# Mutations of a nanobody against the nucleoid-associated protein DRP44_00680

The nanobody covers a surface of DRP44_00680, a nucleoid-associated protein from a candidate division TA06 bacterium, where a glycine-rich loop lies beside leucine side chains and a rim of charged residues. All structures and effects described here come from computation, and none has been measured experimentally.

Target sequence (possibly a single domain): MFDDIFKKAKEFKEKLDKMQQELENETFETIVGGGLIKIISNGKGDILSIDIDESLLSPDKKELLSGLIISGLQSSQEKVKHITEEKMKDLQINLPGFPFGYEHN

Starting nanobody: QVQLVESGGGLVQPGGSLRLSCAASGSISDIYAMGWYRQAPGEQRESVASMPISGRTYYADSVKGRFTISRDNAKNTVALQMNSLKPEDTAVYYCHAFLYPGGEPFDYWGQGTQVTVSS

Modelled complex:
Amino acid sequence: MFDDIFKKAKEFKEKLDKMQQELENETFETIVGGGLIKIISNGKGDILSIDIDESLLSPDKKELLSGLIISGLQSSQEKVKHITEEKMKDLQINLPGFPFGYEHN
Amino acid sequence: QVQLVESGGGLVQPGGSLRLSCAASGSISDIYAMGWYRQAPGEQRESVASMPISGRTYYADSVKGRFTISRDNAKNTVALQMNSLKPEDTAVYYCHAFLYPGGEPFDYWGQGTQVTVSS
Repeated sequence: MFDDIFKKAKEFKEKLDKMQQELENETFETIVGGGLIKIISNGKGDILSIDIDESLLSPDKKELLSGLIISGLQSSQEKVKHITEEKMKDLQINLPGFPFGYEHN
Repeated sequence: QVQLVESGGGLVQPGGSLRLSCAASGSISDIYAMGWYRQAPGEQRESVASMPISGRTYYADSVKGRFTISRDNAKNTVALQMNSLKPEDTAVYYCHAFLYPGGEPFDYWGQGTQVTVSS
């Protein structure tokens, strides 16, 4: 009985680890300000790079630069949320007895 | 205020070409970037290509090598040359301008021009 529970827990952990590895390797771009800021992220929500257009690199652009970075990070986080939700639905579909994997936002 | 007027859309066969054009008028001194977005039915609007005032370019992965963005600063126009068109490129294409006139960002959009790629 305990060996069966441990085996199922190990299999579930292996599926979660695989999903995490897939998320780390899934990169995407986010642009804001018509390309003034470009952010590269992965499915885990790591920020891998921020590319800043040279026209933003002056003292009178400080507030615009900050605002565009915030906007870009917020947009990137929404994409991570969507990617993560799709991966979790796929995982739940492959775990029999869990009916809640079919909801969509 | 800025007005954006697109032209050049239409119906084309797969493998064909189209050139979109967009002219900006009005209070254009504060334009920081211009570009093109597209939206297919039931989908979110996505960036296709853009060019900040610095002149660097951004292209969506799905169009790299097929589409070319260009600007004519003297006429305040932006164009999108679309080659090797595919059915997946079917969408309404919107001209976009980004402005920052003294403390607030503004995004301006054209009315859109339809591009249909079909046999």

Numbering runs sequentially along each chain and follows no antibody scheme.

The target's loop comprises G33, G34 and G35. Strand residues I31 and L36 and helical residues L64 and L68 supply hydrophobic surface, while E29, K38, D51, D53 and K61 supply charge. Each variant is made from the running best, initially the starting nanobody, and compared with it. Mutated positions always belong to the binder.

## Y32F

Y32F is predicted to be tolerated, with essentially no change. In CDR1, phenylalanine rests against target L36 and K61 just as tyrosine does, suggesting that the hydroxyl contributes little. The running best keeps Y32.

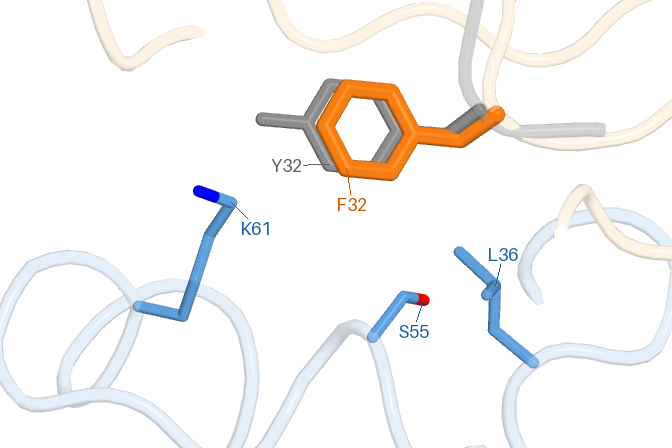
Y32F near target L36, S55 and K61, with the old side chain gray, the new one orange and target residues blue. Only one of the repeated predictions is pictured each time, with dashes for its possible hydrogen bonds; a bond that most other predictions lack is treated as absent in the text.

## S54R

With S54R, the modelled interaction gets weaker. This CDR2 serine hydrogen-bonds to target D53, whereas arginine makes a backbone hydrogen bond with target S55. Binder R56 and Y58 gain hydrogen bonds, but binder P52 loses contact with target G35 and D53. A positive charge near the aspartate apparently cannot replace the short hydroxyl, and S54 stays.

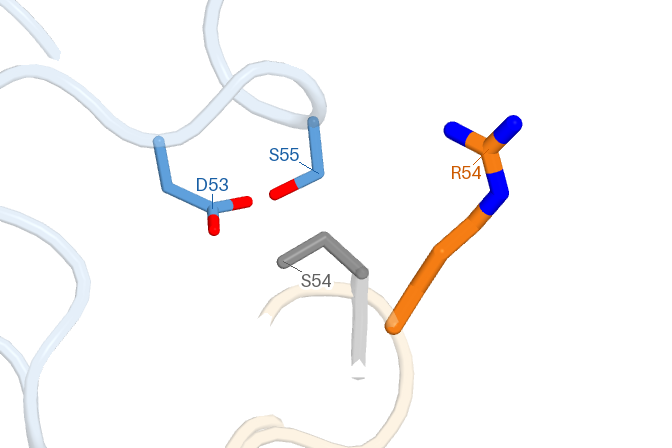
S54R beside target D53 and S55.

## A33R

A33R brings a large predicted loss. The CDR1 alanine sits against target G34, and with arginine the complex cannot be modelled reliably. Glycine lets a partner approach the backbone closely, probably leaving no room for a long, charged side chain. Alanine is retained.

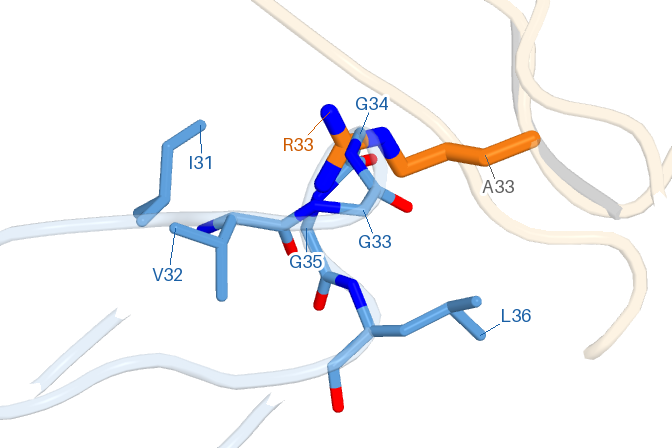
The A33R variant laid onto the earlier design's pose, with target I31 through L36.

## F98I

Predicted binding is much weaker with F98I. The CDR3 phenylalanine spans target G33, L36, L64 and L68, linking the loop to the helical leucines. The isoleucine variant has no dependable docked arrangement and is set aside. Hydrophobicity alone seems insufficient without the ring's reach and flat face.

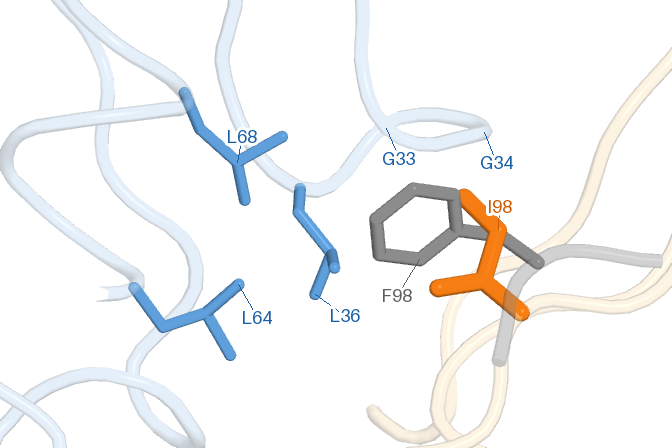
F98I with target G33, G34, L36, L64 and L68.

## S54Y

S54Y is predicted to be damaging. Tyrosine gives up the hydrogen bond to target D53 and only grazes L36, D53 and S55. Contacts appear elsewhere, including binder Q44 with target H82, but binder Y32 leaves target K61 and binder P52 leaves target G35 and D53. The hydroxyl is presumably held too far out to substitute for serine's, so S54 remains.

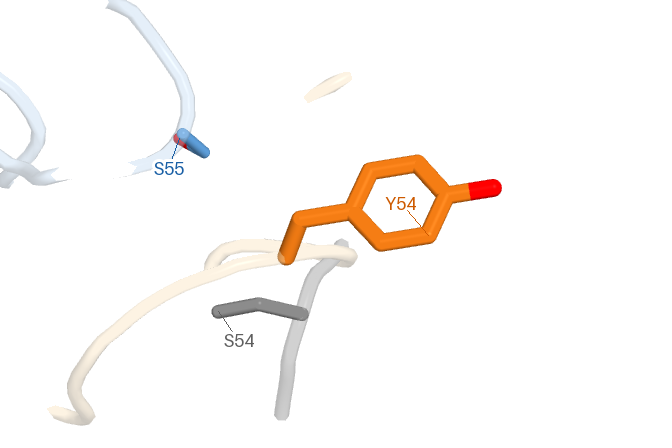
S54Y near target S55, with the old binder laid onto the new pose.

## F98V

F98V produces a predicted loss and is not kept. As with isoleucine, no trustworthy placement replaces the ring's contacts with target G33 and the leucines. Both branched residues probably underfill this site, although the contacts cannot explain why the smaller valine costs less.

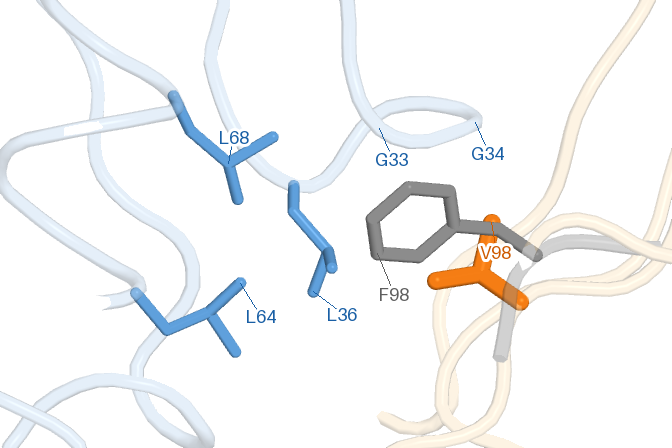
F98V with target G33, G34, L36, L64 and L68.

## S54A

S54A weakens the modelled interaction. Alanine cannot make serine's hydrogen bond to target D53 and merely brushes L36 and S55. The binder shifts, its Y32 exchanging target K61 for L64 and its P52 losing target G35 and D53. Since small and large replacements both cost, the serine's hydrogen bond probably helps position CDR2. The running best is unchanged.

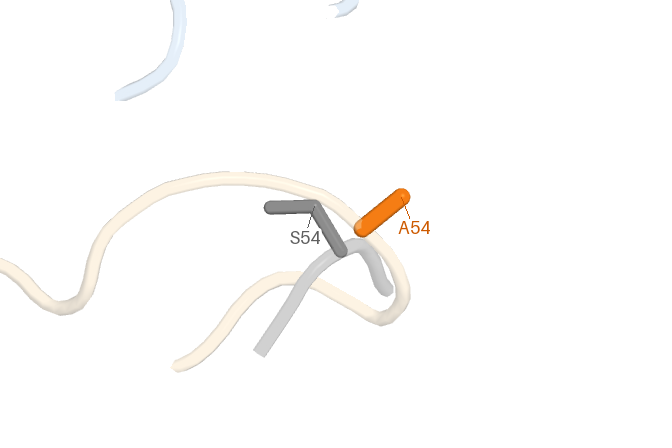
S54A with the old binder laid onto the new pose and no target residue close enough to draw.

## Y32L

Y32L gives a predicted gain and becomes the running best. Leucine keeps tyrosine's contacts with target L36 and K61, and a salt bridge appears between binder K64 and target E29. A compact aliphatic group may fit better against the leucine and the lysine's hydrocarbon stem, though the unchanged local partners leave this uncertain.

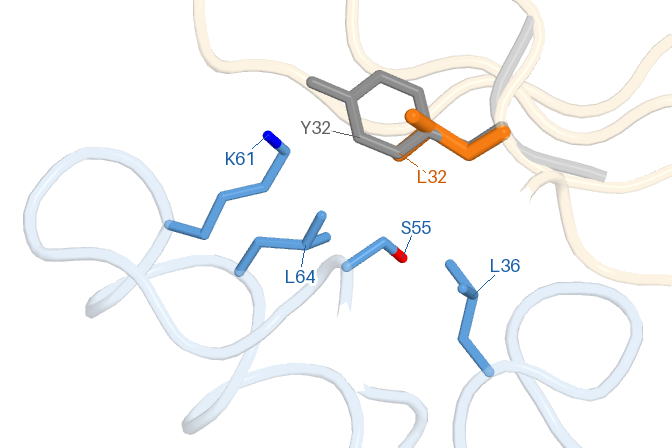
Y32L with target L36, S55, K61 and L64.

## L32I

Predicted binding is weaker with L32I. Isoleucine still meets target L36 but loses K61, and the bridge from binder K64 to target E29 disappears. Branching nearer the backbone plausibly prevents it from reaching both partners, as leucine and the aromatic residues do. L32 is carried forward.

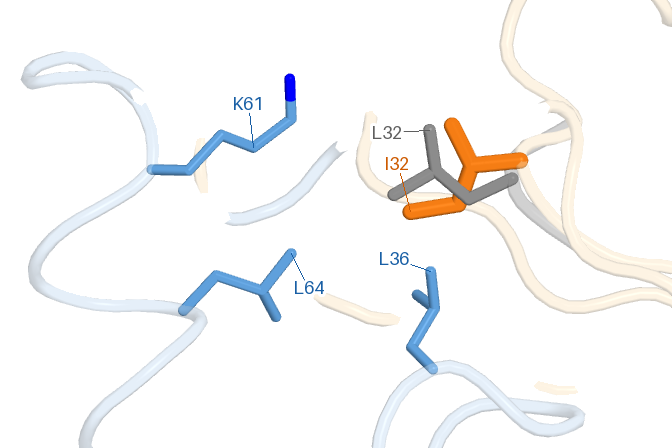
L32I with target L36, K61 and L64.

## Y58F

Y58F leaves the modelled interaction about the same. The CDR2 ring still lies against target I31, G35 and K38, while its hydrogen bond to target D51 and the bridge from binder K64 to target E29 are lost. The ring therefore seems to matter more than either polar contact. The running best retains Y58.

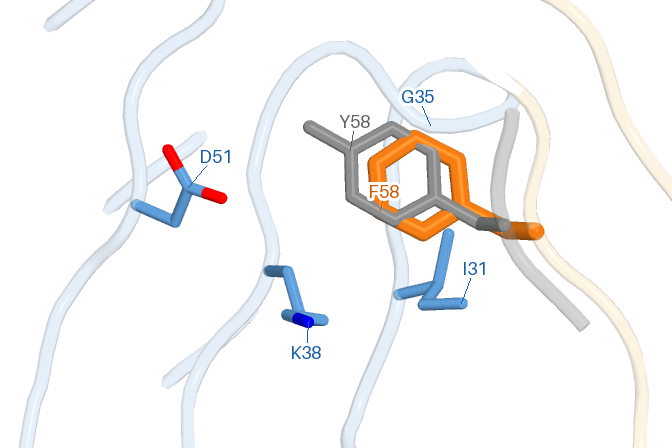
Y58F with target I31, G35, K38 and D51.

## P52L

P52L is predicted to be advantageous and joins Y32L in the running best. Like proline, this CDR2 leucine contacts target G35, L36 and D53. Target E29 gains a hydrogen bond from binder Y58 and loses its bridge to binder K64. Leucine may cover the same surface more fully or free the loop's backbone, but the contacts do not settle the cause.

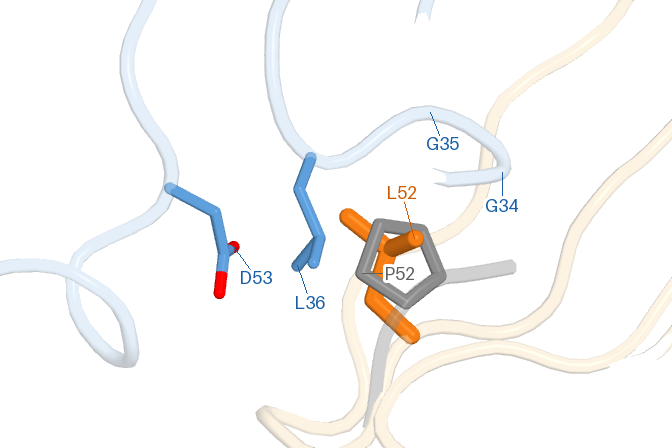
P52L with target G34, G35, L36 and D53.

## Y100R

Y100R leads to a predicted loss. The CDR3 tyrosine lies against target K61 and L64, which arginine hardly reaches. Binder L32 also loses target K61, and binder Y58 loses target K38. An unfavorable approach between binder D61 and target E29 is relieved, but a positive charge beside lysine is probably a poor exchange for the ring. Y100 stays.

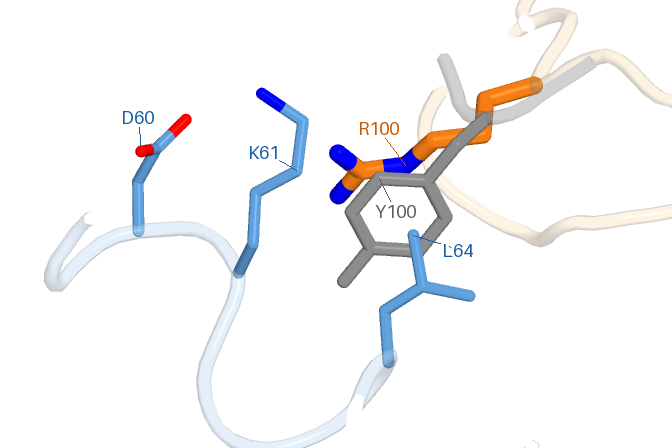
Y100R with target D60, K61 and L64.

## L52I

The modelled interaction gets much weaker with L52I. Isoleucine retains target G35, L36 and D53 as neighbors, yet binder S54 loses its hydrogen bond to D53 and binder L32 parts from target K61. The earlier branch may displace CDR2 enough to disturb surrounding contacts. Leucine is kept.

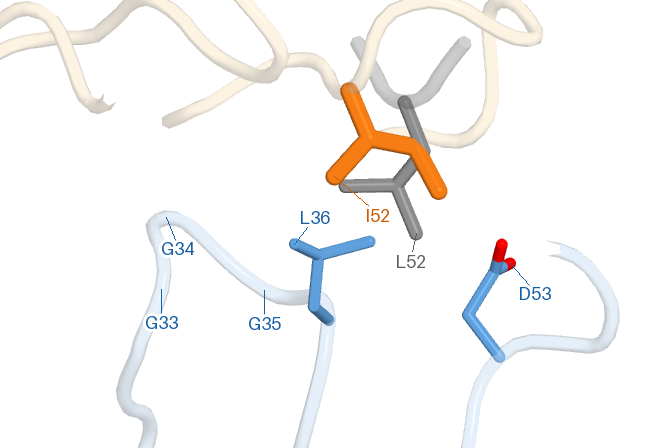
L52I with target G33 through L36 and D53.

## A33Q

A33Q is predicted to be strongly damaging and is discarded. Glutamine still touches target G34, but its surroundings rearrange. Binder Y58 trades target E29 and K38 for a hydrogen bond to the G35 backbone, and binder R56 approaches the like-charged target K38. Together with the arginine variant, this suggests that position 33 lacks room even for an uncharged long side chain.

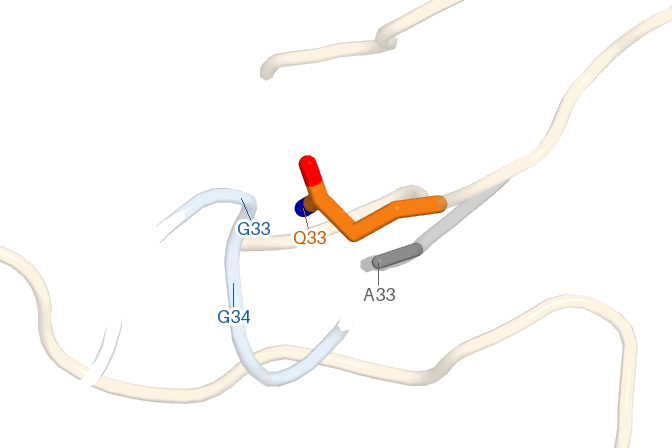
A33Q beside target G33 and G34.

## L52Y

L52Y causes a large predicted loss. Leucine fits against target G35, L36 and D53, whereas the tyrosine variant cannot be placed with confidence. The rigid ring is probably too bulky for this site, and L52 is retained.

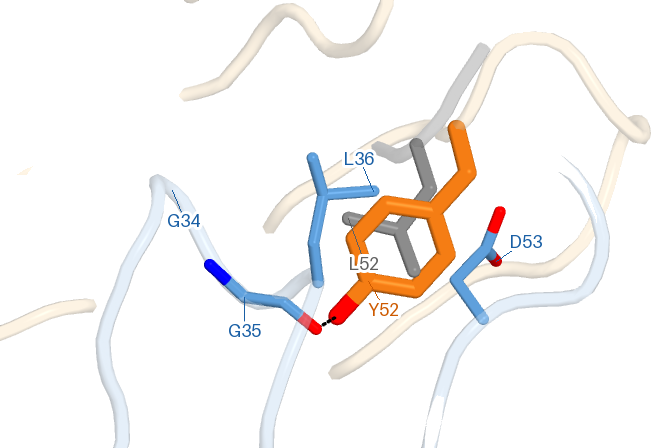
L52Y with target G34, G35, L36 and D53.

## S50N

With S50N, predicted binding is weaker. The CDR2 serine hydrogen-bonds to the backbone of target G34, while asparagine only touches that residue, and binder Y58 no longer lies against target E29. The longer amide apparently cannot reproduce the hydroxyl's geometry, so S50 stays.

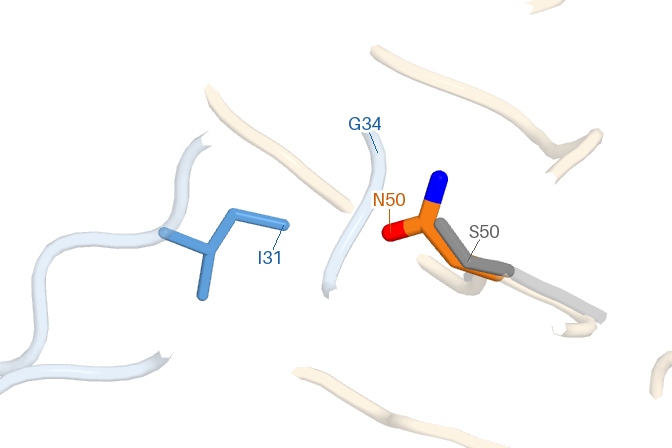
S50N beside target I31 and G34.

## The resulting design, Y32L/P52L

The best design overall is Y32L/P52L. Its predicted binding is much stronger than the starting nanobody's, although the modelled interface is only moderately certain.

Final sequence: QVQLVESGGGLVQPGGSLRLSCAASGSISDILAMGWYRQAPGEQRESVASMLISGRTYYADSVKGRFTISRDNAKNTVALQMNSLKPEDTAVYYCHAFLYPGGEPFDYWGQGTQVTVSS

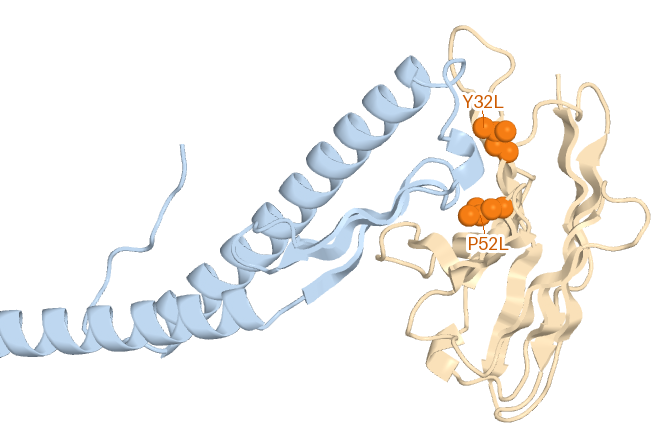
The whole final complex, with the target pale blue, the binder pale orange and the side chains that differ from the start as orange spheres.

## What the target wants from a binder

The predictions favor small residues facing the target's glycine loop: alanine at binder position 33 and serine at 50, which bonds to the G34 backbone. They also favor serine at 54, bonded to target D53. Binder R56 forms salt bridges with target D51 and D53, but its contribution is untested.

Around target L36, leucine is preferred at binder positions 32 and 52. Aromatic rings suit position 98, over the target's leucines, and position 100, against target K61 and L64. At 58, either tyrosine or phenylalanine serves against target I31 and K38.

The predictions argue against long side chains at 33, asparagine at 50, replacing the serine at 54, isoleucine or valine at 98, arginine at 100 and tyrosine at 52. They also disfavor isoleucine at both 32 and 52, suggesting that this surface selects for side-chain shape as well as hydrophobicity.